Substitutions in a nanobody against UPF0250 protein EYN54_08210

The target is UPF0250 protein EYN54_08210 from Methylococcales.

Target sequence: MTEHTSLLDFPCSFALKVVGHSSPTLKDTVLTIIQNHVAEIDKSTVKSRPSKNGKYTALTVTIVATSQVQLDAIYHDLTDCDAIVMAL

Starting nanobody, numbered sequentially along the chain: QVQLQESGGGLVQPGGSLRLSCAASGSISSFHQVGWYRQDPGKGRELVALIGSYGFTKYAGSVKGRFTISRDNAKNTVYLEMSSLKPEDTAVYYCNAEQLDEDDDVASFWGQGTQVTVSS

Predicted starting complex, target first:
């Protein structure tokens, strides 16, 4: 078994792309989840784009990632949320 | 069109092991998320294990420590290694693969399922 090895040099700027079901509350839901794991988010850098068919919204949230453990925890919590379809 | 084919299911005694395979007709590495789901008799479908685009893995609490998901891009296949099987693991197991298209719409693909039966 190959050990999981991060090639990222922490701390680093990391852009999380999160796709969820389009709703007025999706952005706040996503930010609340991510904020549990990071010191702060510059909300002015959050990008939002609805999918062409309108069912989904893609959010890009840029954070300062401090460890692989932190990133894994964020992805775990995002994936647990019913409003979120995938985290990239 | 992408097709997913599960294999490796069957009848096994409690405590036994099985390896499920999900072979893709297209490149499995192009999917942002691949997972195994199961549908228990009389219940809804639940996530069993998930592997994401940068190697993140997630497991249902009921299988953590007993099941391992992995991806072999050269073989175009995702695996679920199941050990210490229990009667409660009896279900049809489905492979799911998802990707974002160029318009940020989600494309989701499912296999037809493979039966796992753990005799009590």
């Amino acid at each position: 078994m190959t050990e999981h090895t991060s090639l990222l040099d922490f701390p680093c700027s990391f852009a999380l792309k999160v796709v969820g079901h389009s709703s007025p509350t999706l952005k706040d839901t996503v930010l609340t989840i991510i904020q549990n794991h990071v010191a702060e988010i510059d909300k002015s850098t959050v990008k939002s784009r609805p999918s062409k068919n309108g069912k989904y919204t893609a959010l890009t949230v840029t954070i300062v990632a401090t460890s692989q453990v932190q990133l894994d925890a964020i992805y775990h919590d995002l994936t647990d949320c019913d409003a979120i379809v995938m985290a990239l | 069109q992408v097709q997913l084919q599960e294999s490796g299911g069957g009848l096994v005694q409690p405590g036994g092991s099985l390896r499920l395979s999900c072979a893709a007709s297209g490149s499995i590495s192009s999917f942002h998320q691949v997972g195994w789901y199961r549908q228990d008799p009389g219940k809804g479908r639940e996530l069993v294990a998930l592997i994401g685009s940068y190697g993140f893995t997630k497991y249902a609490g009921s299988v953590k420590g007993r099941f391992t998901i992995s991806r072999d891009n050269a073989k175009n296949t995702v695996y679920l290694e199941m050990s210490s099987l229990k009667p409660e693991d009896t279900a049809v197991y489905y492979c799911n693969a998802e990707q974002l298209d160029e318009d940020d719409d989600v494309a989701s693909f499912w296999g037809q399922g493979t039966q796992v039966t753990v005799s009590s």

All structures and outcomes here come from a prediction model rather than measurement, and real binding may differ.

The first mutant combines Y54W and F56M in CDR2. Y54 hydrogen-bonds to target Q68 and rests on Y75, while F56 lies against the target's helical D72, Y75 and H76. The modelled interface improves, and this becomes the working design. W54 gives up the hydrogen bond but reaches target F14, and M56 adds target T79. A broader ring and a flexible neighbor may fit this surface better, though their contributions cannot be separated.

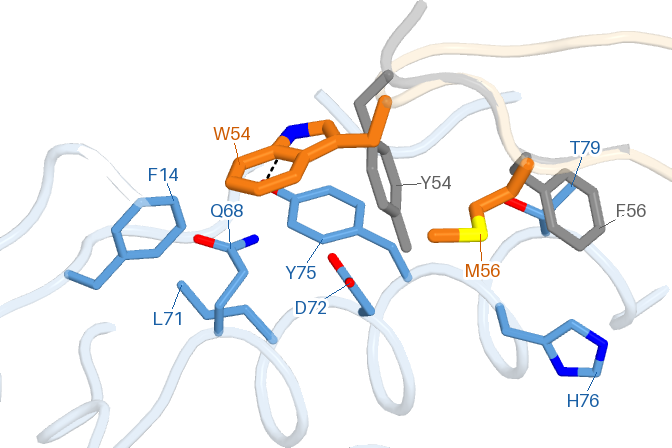
Y54W and F56M near target F14, Q68, Y75 and T79, with old side chains gray, new ones orange and target residues blue. Only one of the repeated predictions is pictured each time, with dashes for its possible hydrogen bonds; only those that persist from model to model count as bonds in the text.

In CDR3, D104W replaces an aspartate that forms salt bridges with target K17 and R49 and touches S51 and A58. Predicted binding is reduced. Tryptophan contacts the same target residues except K17, and binder E102 loses its backbone hydrogen bond to target R49. The bulky ring apparently fails to repay the lost charge pairing.

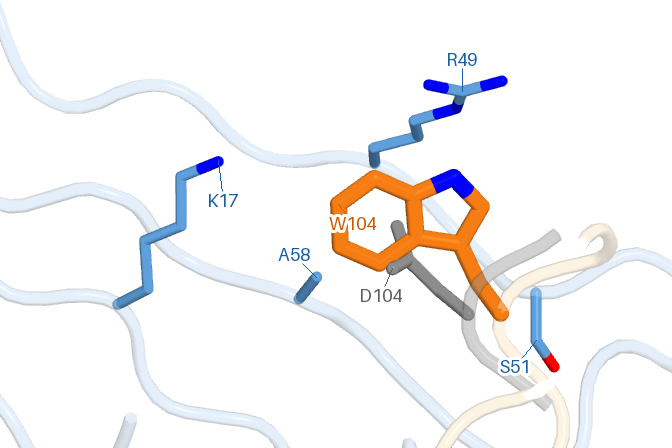
D104W with target K17, R49, S51 and A58.

K58L and D104S remove charges from separate loops. CDR2's K58 touches target T79 and D80 and pairs with D82, while D104 pairs with target K17 and R49. Predicted affinity is much lower. L58 lies against target H76 and T79, and S104 keeps only target S51. Losing salt bridges at both sites is a plausible cause.

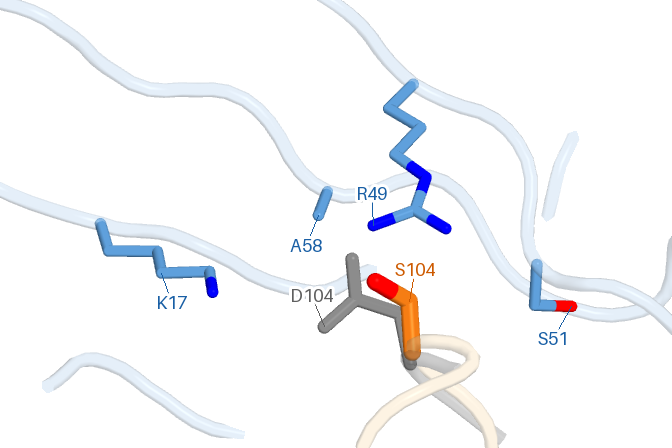
D104S with target K17, R49, S51 and A58.

K58H changes only the lysine beside target T79, D80 and D82. The mutant comes out behind in the prediction. Histidine hydrogen-bonds to target H76 and D80 but forms no salt bridge, and binder W54 leaves target Y75. A shorter, largely neutral side chain may serve this acidic patch less well.

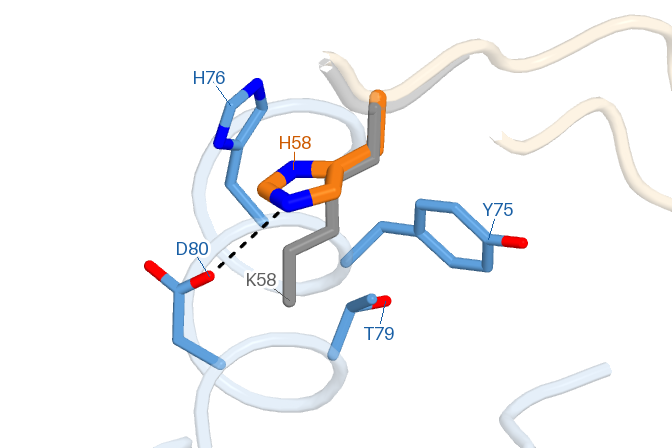
K58H with target Y75, H76, T79 and D80.

K58T alters the same lysine, together with D105G in CDR3, where the aspartate hydrogen-bonds to target S51 and N53. Predicted binding falls sharply. The model cannot place the nanobody reliably, so there are no new contacts to interpret.

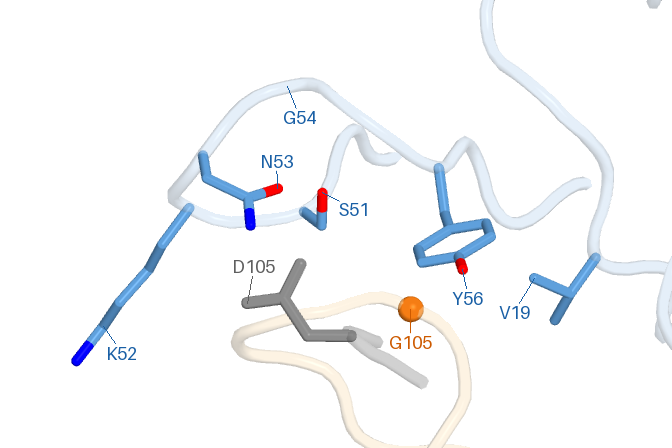
D105G beside target S51, K52 and N53.

W54Y restores tyrosine where tryptophan touches target F14 and Y75. Predicted binding is essentially unchanged, and W54 stays. Tyrosine loses target F14 but hydrogen-bonds to Q68 and D72 and rests on L71 and Y75. The rings seem to offer comparable mixes of polar and nonpolar contact.

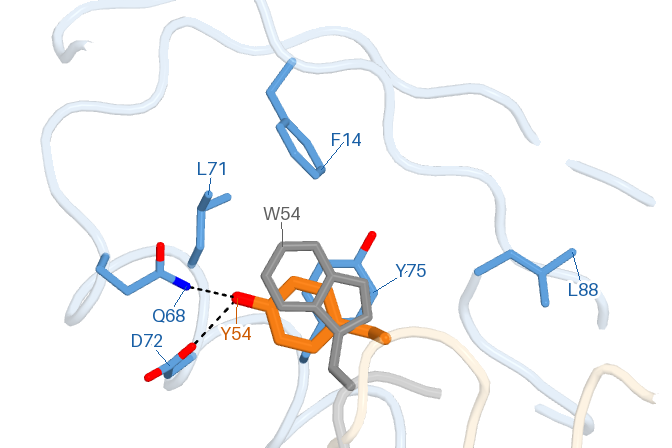
W54Y with target F14, Q68, L71, D72 and Y75.

G52N adds a side chain at a CDR2 position with no stable target contact. The substitution is predicted to boost binding and joins the working design. N52 hydrogen-bonds to target T79, and CDR1's Q33 gains contact with target M86. The small amide probably turns unused space into a polar contact.

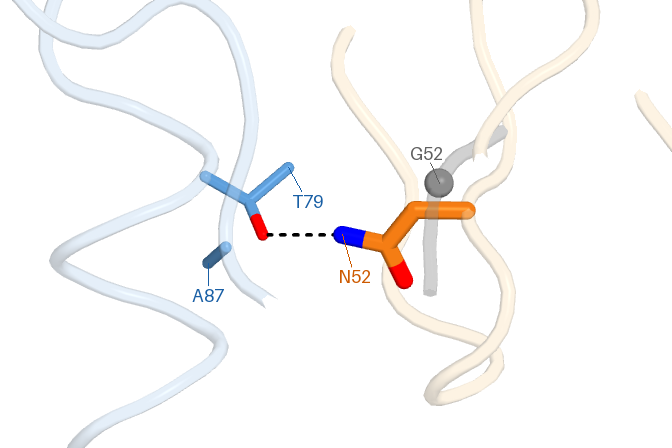
G52N with target T79 and A87.

G55L and K58R change a CDR2 glycine without lasting contacts and the lysine paired with target D82. The modelled interface improves, and both are carried forward. The nanobody shifts: L55 touches target L7, and its backbone hydrogen-bonds to Q68. R58 stretches along target Y75 to D80, hydrogen-bonding to T79 and forming a salt bridge with D80.

Binder N52 now leaves target T79 for Y75, L88 and the A87 backbone, while binder Q33 and L50 engage target Y75. Arginine's long reach and leucine's nonpolar surface may jointly favor this arrangement.

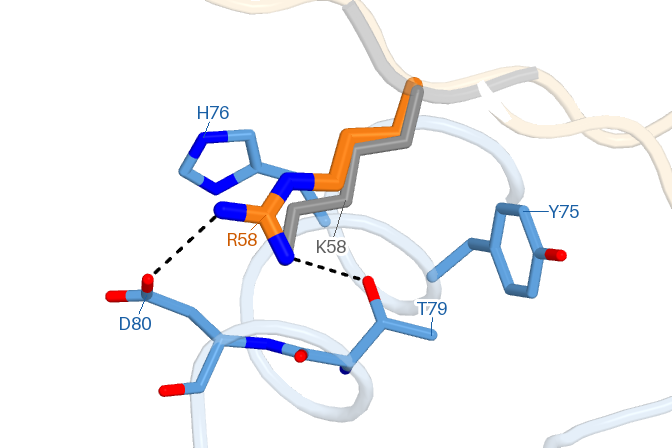
K58R with target Y75, H76, T79 and D80.

Next come I51A and M56L in CDR2. I51 only grazes target Y75, whereas M56 now nestles among target F14, L71 and Y75. The pair comes out far behind in the prediction. A51 makes no stable contact, and L56 touches target Y75 and H76 instead of reaching F14 and L71. Branched leucine may fit poorly, or alanine may leave the loop less well supported.

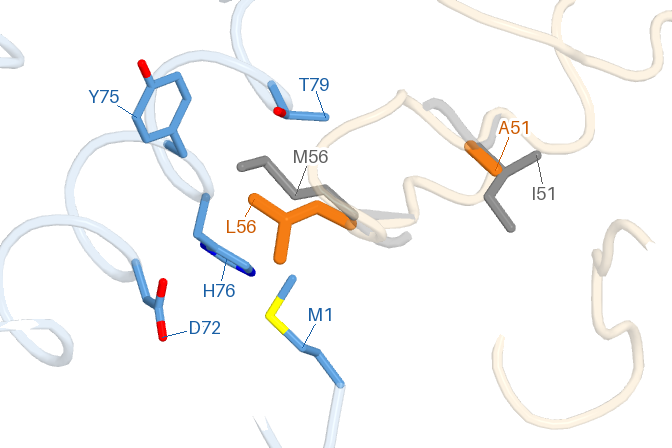
M56L and I51A near target D72, Y75, H76 and T79.

R58Y and D105N replace the arginine paired with target D80 and the aspartate bonded to target S51 and N53. Predicted affinity holds about level, and neither is kept. Y58 still covers target Y75, H76 and T79 and hydrogen-bonds to D80, while N105 retains a hydrogen bond to target N53. Charge seems dispensable here when similar contacts survive.

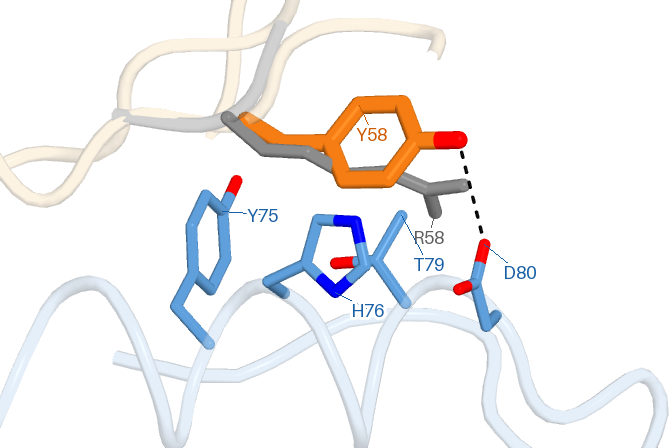
R58Y with target Y75, H76, T79 and D80.

Another mutant pairs R58Y, again beside target D80, with L50W, at a CDR2 leucine resting on target Y75 and T79. The modelled interface deteriorates greatly. W50 keeps those contacts and adds a hydrogen bond to target T79, while Y58 misses target Y75. Since Y58 is tolerated alongside N105, crowding from tryptophan is a reasonable suspicion, although the contacts alone hardly explain the drop.

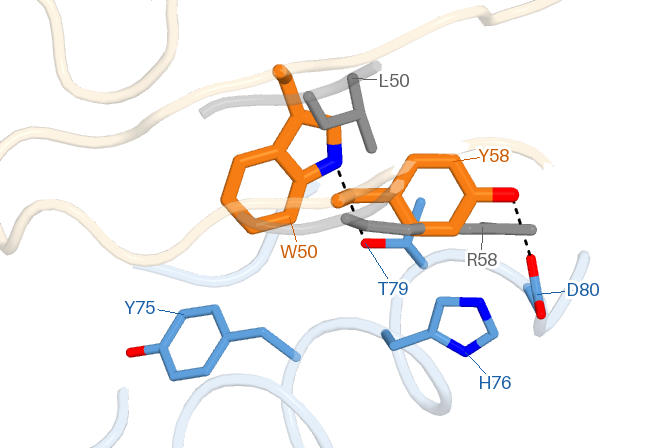
R58Y and L50W with target Y75, H76, T79 and D80.

N52L is combined with D105N. N52 touches target Y75 and L88 and bonds to the A87 backbone, while D105 bonds to target S51 and N53. Predicted binding is strongly reduced. N105 preserves the aspartate's contacts, but L52 touches only target T79, and binder Q33 and L50 lose target Y75. The likelier culprit is leucine, whose side chain cannot hydrogen-bond.

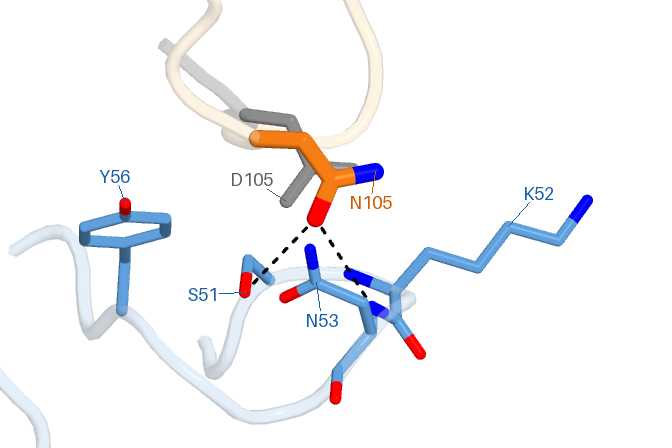
D105N with target S51, K52, N53 and Y56.

L50V shortens the leucine on target Y75 and T79, and T57Y replaces a CDR2 threonine whose backbone hydrogen-bonds to target D72. Predicted affinity is far lower. The nanobody moves, V50 has no stable contact, and Y57 merely brushes target T79. Valine may be too short, though the tyrosine could also disturb the loop.

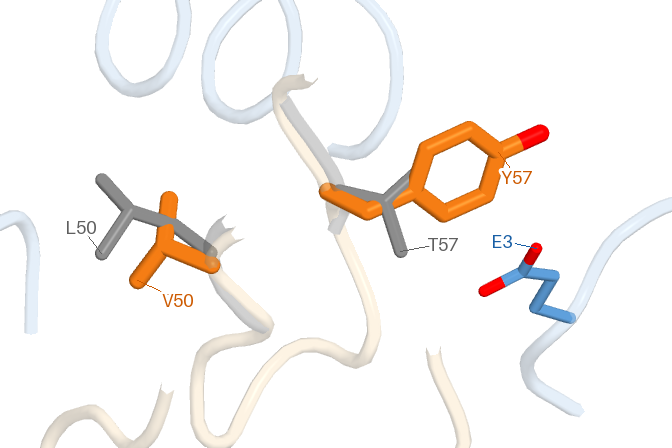
T57Y and L50V, shown with target E3.

N52Y and T57R change the residues bonded to the target's A87 backbone and D72, respectively. The pair is predicted to diminish binding considerably. In a shifted pose, Y52 hydrogen-bonds to target T79 and R57 finds no steady partner. As with leucine, a larger residue at 52 may be unable to take asparagine's place beside target Y75.

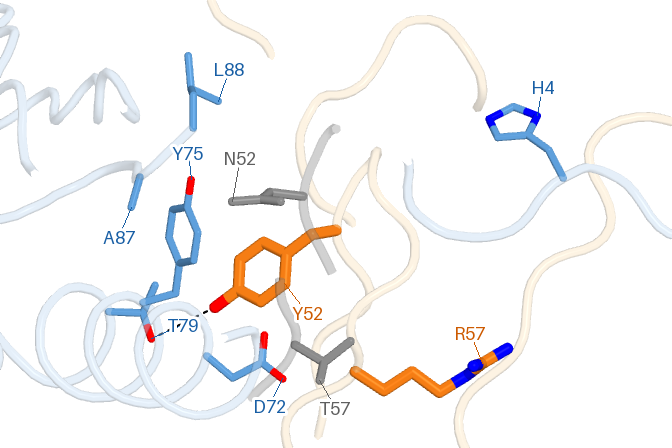
N52Y and T57R with target D72, Y75, T79, A87 and L88.

D104Y puts a phenol ring in place of the aspartate paired with target K17 and R49. Predicted binding shows no clear change, so D104 remains. Tyrosine lies against target K17, R49, S51 and A58. Unlike tryptophan it keeps K17, suggesting that contact with both basic side chains can compensate for the salt bridges.

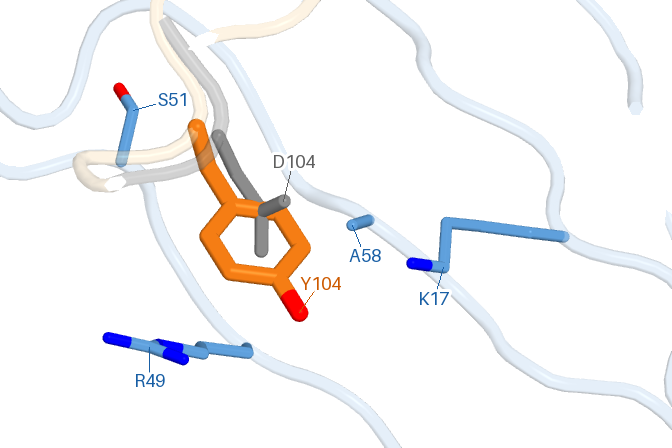
D104Y with target K17, R49, S51 and A58.

L55W enlarges the leucine on target L7, while D104A trims the aspartate between target K17 and R49. The modelled interface deteriorates markedly. The binder shifts, W55 just skims target H4, and A104 touches only target S51. Alanine, like serine, seems too short to reach the basic pair, but the tryptophan may share the blame.

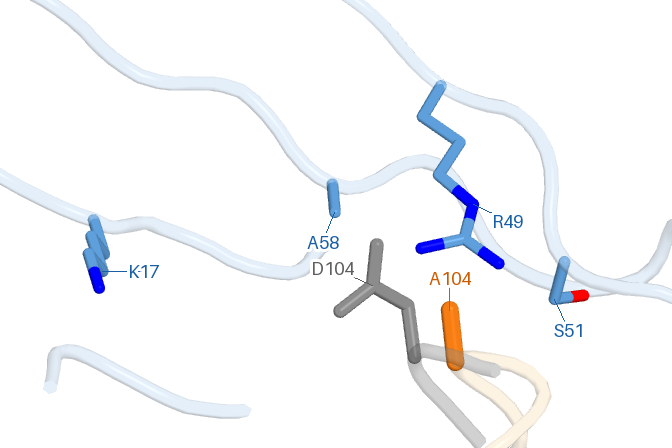
D104A with target K17, R49, S51 and A58.

T57R and CDR3's E102Q alter residues that hydrogen-bond through their backbones, to target D72 and R49 respectively. Predicted affinity is about the same, and the working design stands. The bonds persist, presumably because they do not depend on the side chains. This also points to Y52 as the likelier problem in the N52Y and T57R mutant.

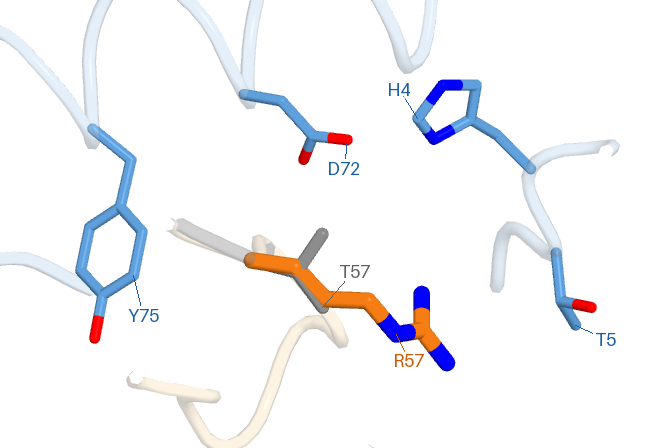
T57R with target H4, T5, D72 and Y75.

In CDR3, L100H replaces a leucine lying on target K17 and V19, and D103S an aspartate that pairs backbone to backbone with target K52. The mutant falls far behind in the prediction. S103 keeps its contacts, but H100 moves to target L88 as the pose changes. Polar histidine probably suits the nonpolar surface of target V19 and the K17 stalk poorly.

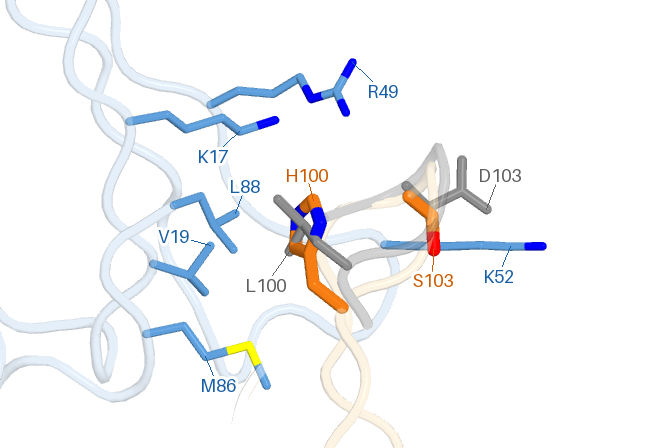
D103S and L100H with target K17, V19, R49, K52 and L88.

The best design overall carries G52N, Y54W, G55L, F56M and K58R, all in CDR2. It has a confidently modelled interface and comes out far ahead of the starting nanobody in the prediction.

Final sequence: QVQLQESGGGLVQPGGSLRLSCAASGSISSFHQVGWYRQDPGKGRELVALINSWLMTRYAGSVKGRFTISRDNAKNTVYLEMSSLKPEDTAVYYCNAEQLDEDDDVASFWGQGTQVTVSS

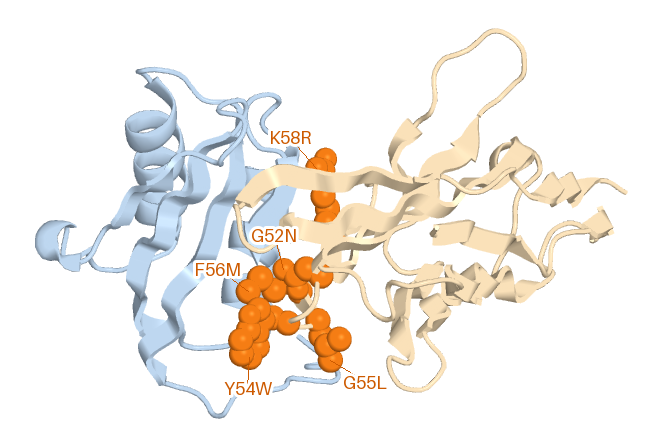
The final complex, with the target pale blue, the binder pale orange and the changed side chains as orange spheres.

The predictions favor a binder whose CDR2 covers the target's nonpolar patch of L7, L8, F14, L71, Y75 and L88. That means an aromatic ring at binder position 54, leucines at 50 and 55, and flexible methionine at 56. Position 52 favors a small amide that can reach the target's A87 backbone. Position 58 favors a long side chain that lies along the helix and bonds to target D80, such as arginine or possibly tyrosine.

In CDR3, the predictions favor nonpolar leucine at 100 against target V19, aspartate or tyrosine at 104 to engage target K17 and R49, and a hydrogen-bonding side chain at 105 for target N53. Positions 57 and 102 bond through their backbones and appear more tolerant.

Tryptophan at 104 and histidine at 58 each lower predicted binding on their own. Evidence from paired substitutions also argues against resizing L50, enlarging N52 or L55, making L100 polar, and shortening 58, 104 or 105. Many of the poorest mutants lose the contacts of binder Q33 and L50 with target Y75, so the predictions favor keeping that tyrosine well covered.